# Substitutions in a minibinder against a DUF4440 domain-containing protein

The target is a DUF4440 domain-containing protein from an Acidobacteriota bacterium.

Target sequence: MALSLTPTIAATSKSFLLFFADDVEFYHDQGGVTLGRAALTDSIKKNICDKVTRELVPGTLQVHYMKGYGAVEMGVHRFHHPGHEDTEGVGEASFIHLWQYKDGAWKITRVISYDHHSAQKK

Starting binder sequence: MSEAERAEWLAGLAAVLKTIAKYGSKEEKEGFLSQLKGFLEDPDEFIRETVKKLIRKVEKALQ

Predicted complex (target, then binder):
Amino acid sequence: MALSLTPTIAATSKSFLLFFADDVEFYHDQGGVTLGRAALTDSIKKNICDKVTRELVPGTLQVHYMKGYGAVEMGVHRFHHPGHEDTEGVGEASFIHLWQYKDGAWKITRVISYDHHSAQKK
Amino acid sequence: MSEAERAEWLAGLAAVLKTIAKYGSKEEKEGFLSQLKGFLEDPDEFIRETVKKLIRKVEKALQ
Repeated sequence: MALSLTPTIAATSKSFLLFFADDVEFYHDQGGVTLGRAALTDSIKKNICDKVTRELVPGTLQVHYMKGYGAVEMGVHRFHHPGHEDTEGVGEASFIHLWQYKDGAWKITRVISYDHHSAQKK
Repeated sequence: MSEAERAEWLAGLAAVLKTIAKYGSKEEKEGFLSQLKGFLEDPDEFIRETVKKLIRKVEKALQ
């Protein structure tokens, strides 16, 4: 199971959910598409909170300014299932967050999570 | 919230902040400042204290 960086923080801070646009779209290469902040919040509560933790792979985070629109954030993250890593393994995926500045606020409008795979298969 | 999740959250916000501070318009910086202030009421003390530091950085960028 591969999950986005952003949904994990939402399990612990409701204020952070306000960085998502009302009509945010989440595209997961194995889980499909989730449309809207309400649906995304429900999915986080059911599948992520207290089940999955994430960490950023060092050196992979990039943010680039997009004049007249906002910014793009990208990187690689790993997923852990506390207490179940022997059975669930450690996953890894690439992510993109598209940030838009609009109507006085910065919002994540698109979350793309892709290239999900096992990180420790060496 | 785990230590790894807190570190990840901070890295993402700090990187976005750094980009907006360097390249963003005054309006874009002021918008981000307003949003960060919303976290001053967050129930998690670590979030509140971290946001205070980020607010100081944005305010410097507006000078």

Every structure and every effect on binding described here comes from computation, not experiment.

## Step 1. Positions 8, 27 and 28

With binder glutamate 8 to proline, glutamate 27 to leucine and glutamate 28 to aspartate, predicted association deteriorates sharply. No reliable placement emerges, and the starting design remains the reference, the best so far. There, Glu8 rests against target Glu55, Glu27 against target Tyr101, and Glu28 hydrogen-bonds to target Tyr65 and Trp106. Proline may disturb the first helix and aspartate may reach too short, but their effects cannot be separated.

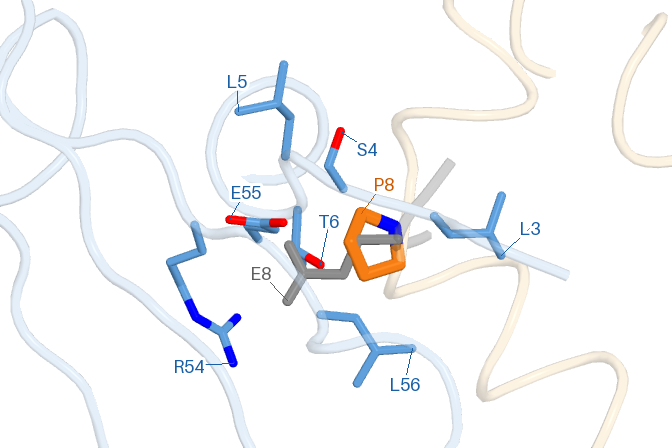
Glutamate 8 to proline near target Arg54, Glu55 and Leu56, with the old side chain gray, the new one orange and target residues blue. Each close-up shows one of several predicted models, with close polar atoms joined by dashes; the discussion ignores those that don't recur across predictions.

## Step 2. Position 26

Lysine 26 to arginine, placed in the reference, favorably shifts predicted binding and is carried forward. Neither side chain in this second-helix position holds a steady target contact. Elsewhere, binder Glu8 gains a salt bridge to target Arg54, though the contacts do not explain the connection.

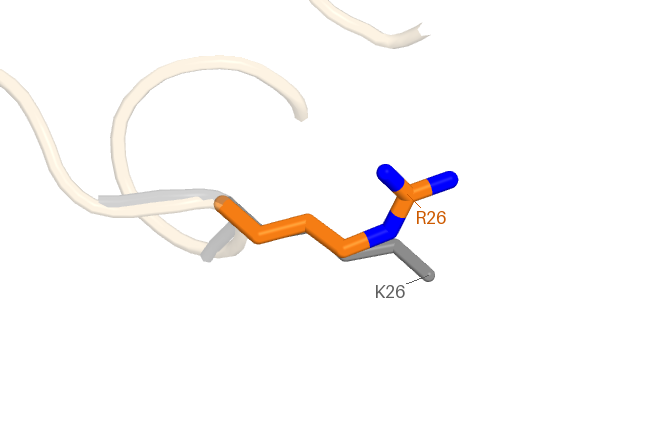
Lysine 26 to arginine, with no target residue near enough to draw.

## Step 3. Position 27

The glutamate 27 to phenylalanine form is predicted to perform worse than the reference and is dropped. Binder Glu27 makes a backbone hydrogen bond to target Tyr101. Phenylalanine only grazes that residue and the binder shifts, so the added ring apparently finds no useful aromatic packing.

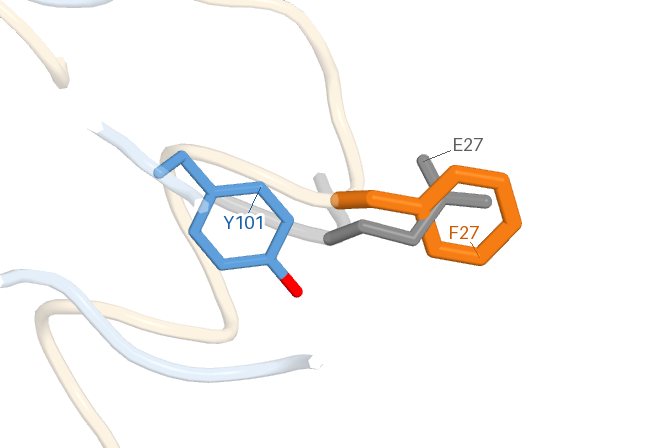
Glutamate 27 to phenylalanine beside target Tyr101.

## Step 4. Positions 12, 20 and 28

If glycine 12 to tyrosine, isoleucine 20 to leucine and glutamate 28 to isoleucine are made, the binder is expected to bind far worse. The variant has no dependable docked arrangement and is discarded. In the reference, Gly12 skims target Leu61 and Glu73, and Ile20 rests on target Trp106. Crowding by tyrosine is plausible, as is the loss of Glu28's side-chain hydrogen bond to target Tyr65.

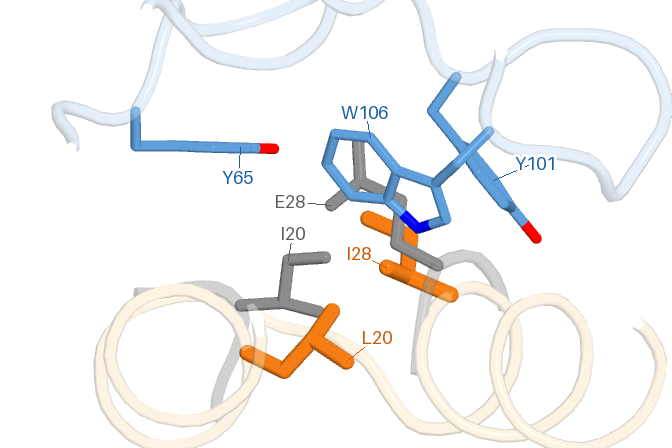
Glutamate 28 to isoleucine and isoleucine 20 to leucine, with target Tyr65, Tyr101 and Trp106.

## Step 5. Position 1

With methionine 1 to tryptophan, the design likely ranks below the reference as a binder, and methionine stays. The terminal Met1 brushes target Ile9, Thr12 and Phe16, whereas tryptophan lies against Ile9 and hydrogen-bonds to Thr12. However, binder Glu8 and Leu13 lose their packing on target Arg54 and Phe19, respectively, which may outweigh the local gain.

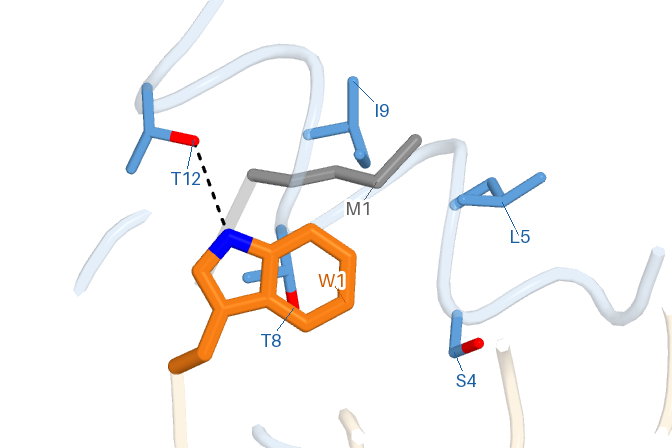
Methionine 1 to tryptophan near target Ile9 and Thr12, with the old binder superimposed on the new pose.

## Step 6. Position 11

For alanine 11 to leucine, the computed consequence is that binding roughly holds. The reference is kept. In the first helix, Ala11 grazes target Leu61, and leucine extends to target Leu56 without settling against either. The salt bridge from binder Glu8 to target Arg54 disappears, suggesting that it is not decisive alone.

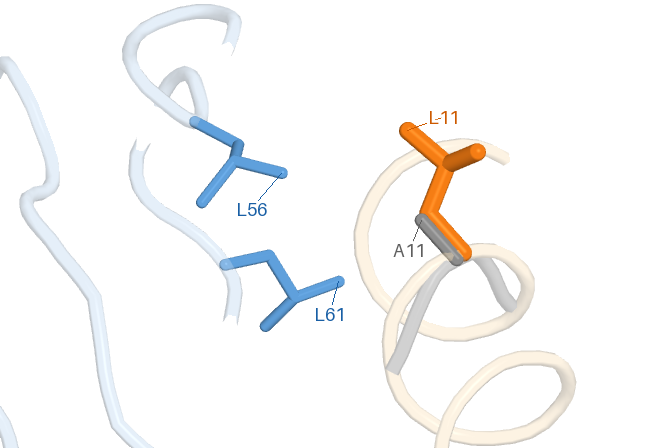
Alanine 11 to leucine near target Leu56 and Leu61.

## Step 7. Position 24

With glycine 24 to tyrosine, predicted association deteriorates, and glycine is retained. This loop residue only skims target Tyr65. Tyrosine adds packing against target Tyr65, Gly70 and Trp106, and hydrogen bonds to the backbone of Met66 and Gly70. Yet binder Thr19 leaves target His64, and binder Glu27 and Glu28 lose their hydrogen bonds to target Tyr101 and Tyr65, respectively. The ring seems to gain its place at its neighbors' expense.

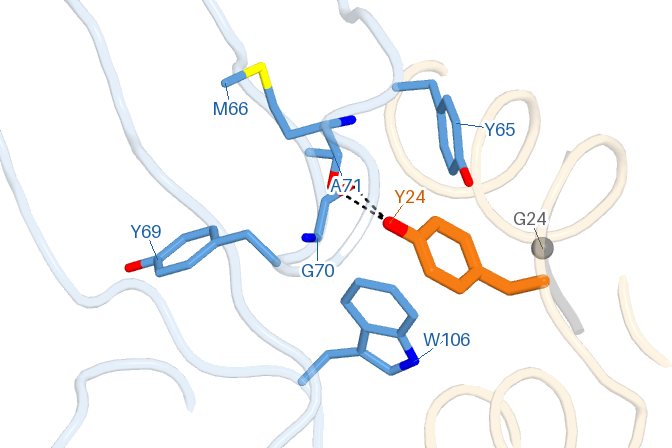
Glycine 24 to tyrosine among target Tyr65, Met66, Gly70 and Trp106.

## Step 8. Positions 8 and 20

Glutamate 8 to aspartate and isoleucine 20 to tyrosine, placed in the reference, shift predicted binding very unfavorably. No credible complex results, and neither is kept. Binder Glu8 reaches target Arg54 and His77, perhaps too far for aspartate. Tyrosine may also be too bulky where Ile20 meets target Trp106.

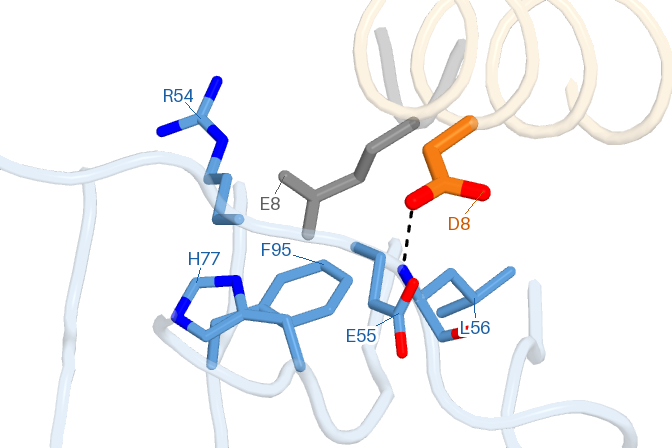
Glutamate 8 to aspartate near target Arg54, Leu56 and His77.

## Step 9. Position 31

The glycine 31 to alanine form is predicted to perform better and becomes the reference. Glycine lies loosely beside target Tyr101, Gly104 and Trp106, while alanine sits against Tyr101. Binder Phe32 also gains packing on target Trp99, although Glu27 loses its backbone bond to Tyr101. The methyl group probably fills a small gap and may steady the second helix.

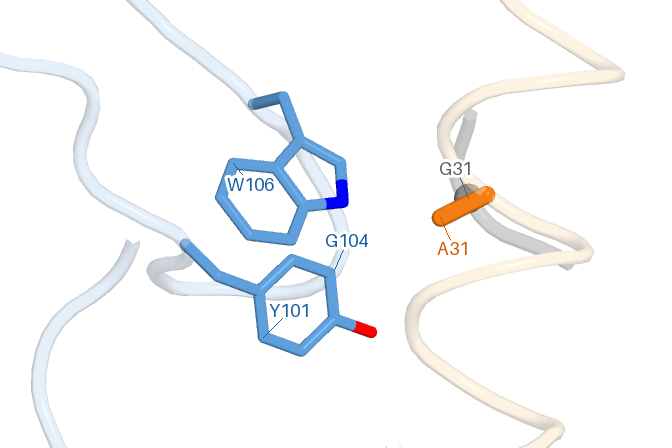
Glycine 31 to alanine beside target Tyr101, Gly104 and Trp106.

## Step 10. Position 1

If methionine 1 to tryptophan is made in this newer reference, the binder is expected to bind worse, so methionine stays. Met1 now only brushes target Ala11. Tryptophan covers target Ile9, Thr12 and Phe16 and hydrogen-bonds to Thr12, but binder Phe32 leaves target Phe19 and binder Asp42 loses its bond to target Ser13. As in step 5, a bulky terminus appears to cost contacts elsewhere.

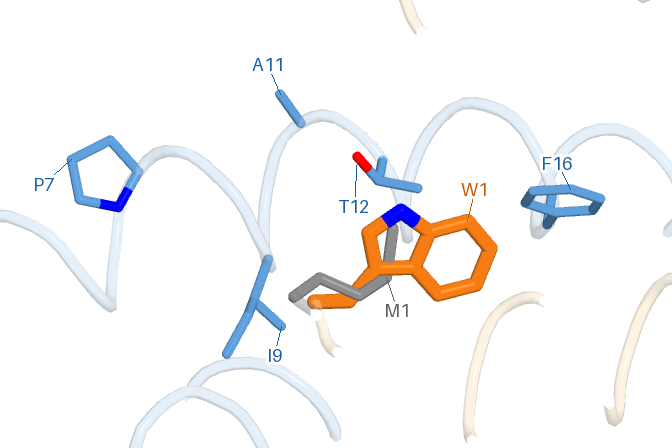
Methionine 1 to tryptophan near target Ile9, Ala11, Thr12 and Phe16.

## Step 11. Positions 5 and 15

With glutamate 5 to glutamine and alanine 15 to arginine, the design likely ranks far below the reference as a binder and is dropped. Glu5 originally meets target Pro7 and Thr53, and Ala15 meets target Leu61. In the shifted complex, Gln5 lies against target Gly32, while Arg15 forms a salt bridge with target Glu25 but approaches the like-charged Arg110. A long cationic side chain may not suit the original nonpolar contact, though neither substitution is isolated.

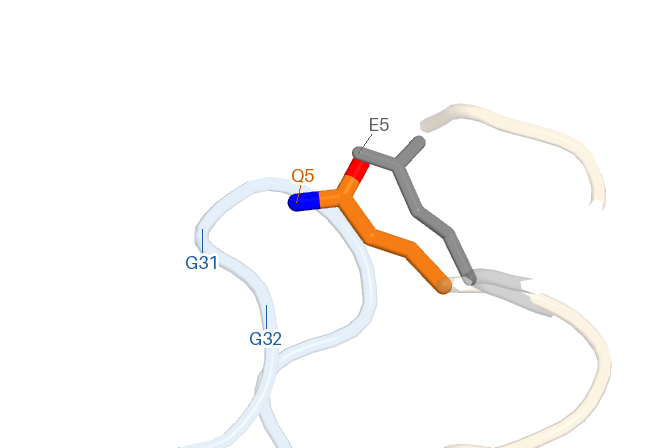
Glutamate 5 to glutamine near target Gly31 and Gly32, with the old binder superimposed on the new pose.

## Step 12. Positions 28, 36 and 42

For glutamate 28 to lysine, leucine 36 to glutamate and aspartate 42 to asparagine, the computed consequence is much weaker binding. The placement is uncertain, and the reference stands. Lysine reverses the charge beside target Tyr65, glutamate brings charge near target Phe19, and asparagine neutralizes the group bonded to target Ser13 and Ser15. Any of these could contribute.

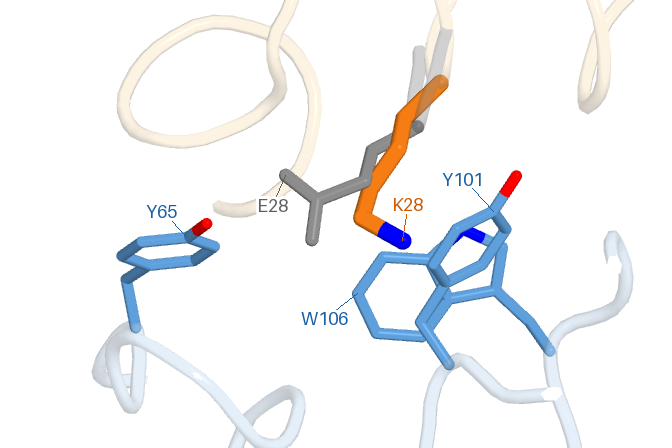
Glutamate 28 to lysine near target Tyr65, Tyr101 and Trp106, with the variant superimposed on the earlier pose.

## Step 13. Positions 31 and 47

With alanine 31 to methionine and isoleucine 47 to arginine, predicted association deteriorates greatly, and both are rejected. The binder moves: position 31 trades target Tyr101 for His64 and Met74, while position 47, in the third helix, leaves target Phe16 and just grazes Asp29. Binder Trp9 loses target Phe20, and Leu13 and Phe32 lose target Phe19. Excess length at 31 or charge at 47 could be responsible.

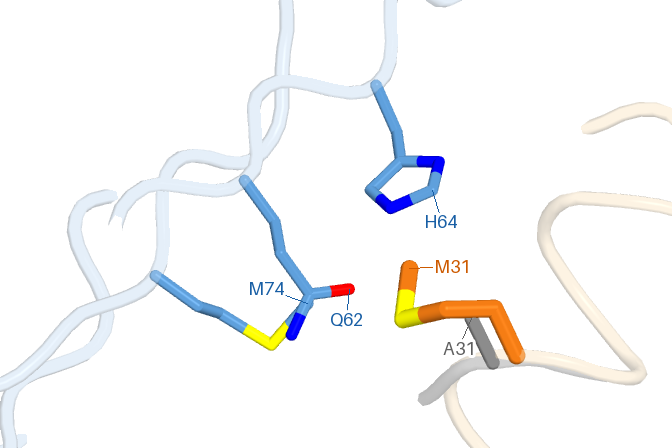
Alanine 31 to methionine near target His64 and Met74, with the old binder superimposed on the new pose.

## Step 14. Positions 2, 27 and 39

Serine 2 to arginine, glutamate 27 to aspartate and phenylalanine 39 to histidine, placed in the reference, unfavorably shift predicted binding and are not kept. Arg2 makes glancing new contact with target Thr8 and Thr12, and position 27 remains marginal beside target Tyr101. His39 keeps target Ser15 and Phe19 but loses Phe16, while binder Trp9 loses target Phe20. The smaller, more polar ring may cover this hydrophobic patch less well.

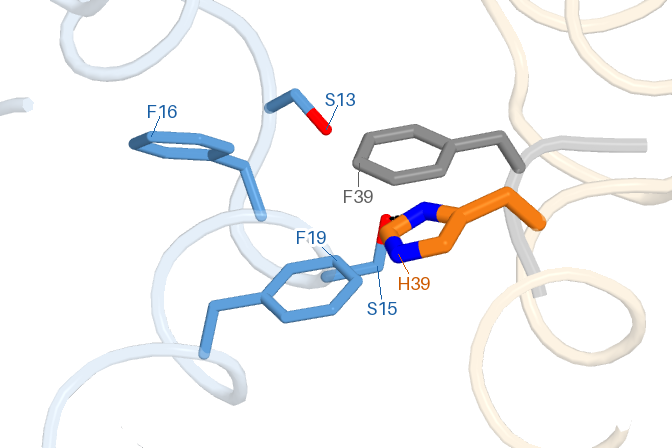
Phenylalanine 39 to histidine beside target Ser15, Phe16 and Phe19.

## Step 15. Positions 9, 25 and 41

The form with tryptophan 9 to methionine, serine 25 to threonine and glutamate 41 to serine is predicted to perform better and becomes the reference. Trp9 meets target Phe16, Phe20 and Arg54, whereas methionine keeps only Phe16, which binder Ile47 now leaves. Position 25 still skims target Tyr65, and position 41 has no steady partner. These diminished contacts do not explain the gain.

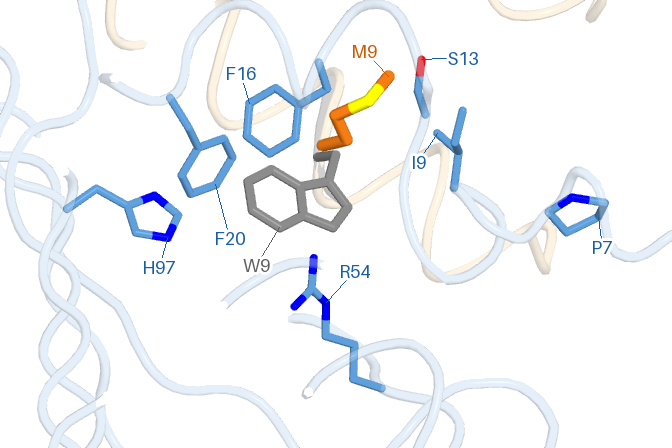
Tryptophan 9 to methionine near target Phe16, Phe20 and Arg54.

## Step 16. Positions 17 and 32

If leucine 17 to serine and phenylalanine 32 to methionine are made, the binder is expected to bind better, and both are kept. Position 17 has no steady target contact either way. Met32 retains target Phe19 and Trp106 but gives up Trp99. Binder Ala15 gains target Val63, Leu13 loses target Phe16 and Trp99, and Thr19 loses target His64. Flexible methionine may fit more easily between the rings, but its share of the gain is unknown.

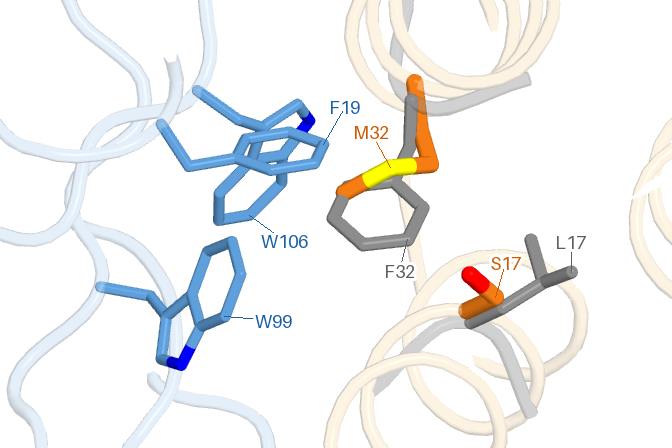
Phenylalanine 32 to methionine and leucine 17 to serine, with target Phe19, Trp99 and Trp106.

## What the predictions favor

The best design combines Met9, Ser17, Thr25, Arg26, Ala31, Met32 and Ser41. Its interface is confidently modelled, and its predicted binding is far better than the starting design's.

Final binder sequence: MSEAERAEMLAGLAAVSKTIAKYGTREEKEAMLSQLKGFLSDPDEFIRETVKKLIRKVEKALQ

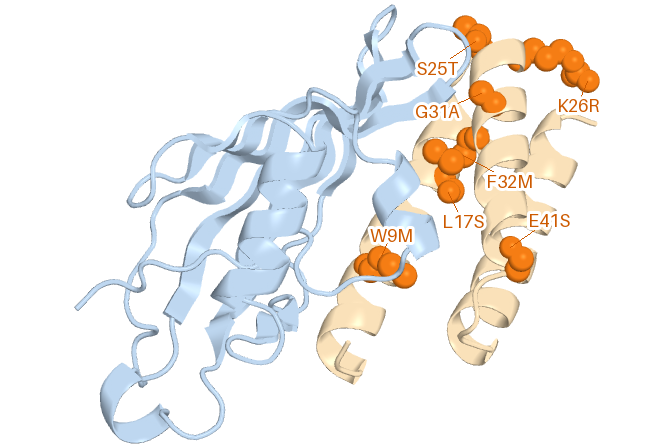
The final complex, with the target pale blue, the binder pale orange and side chains that differ from the start as orange spheres.

The predictions favor hydrophobic cover for the target's aromatic residues. Binder Met9, Leu13, Met32 and Phe39 cover target Phe16 and Phe19, while Ile20 and Met32 meet target Trp106. Small residues suit the close approaches, with binder Ala31 against target Tyr101 and Ala15 against target Val63. Binder Val16, Thr19 and Tyr23 extend this surface across target Trp99, Val63 and Tyr65.

Polar side chains complete the modelled interface. Binder Glu8 reaches target Arg54 and His77, Glu28 bonds to target Tyr65, Gln35 to the backbone of target Trp106, and Asp42 to target Ser15. Both glutamates seem worth preserving, although their replacements are only tested alongside other substitutions.

The predictions disfavor tryptophan at binder position 1, tyrosine at 24 and phenylalanine at 27. Less certainly, they disfavor arginine at 15 or 47, a long side chain at 31 and histidine at 39. On this target, added contacts appear to help only when the surrounding fit is largely preserved.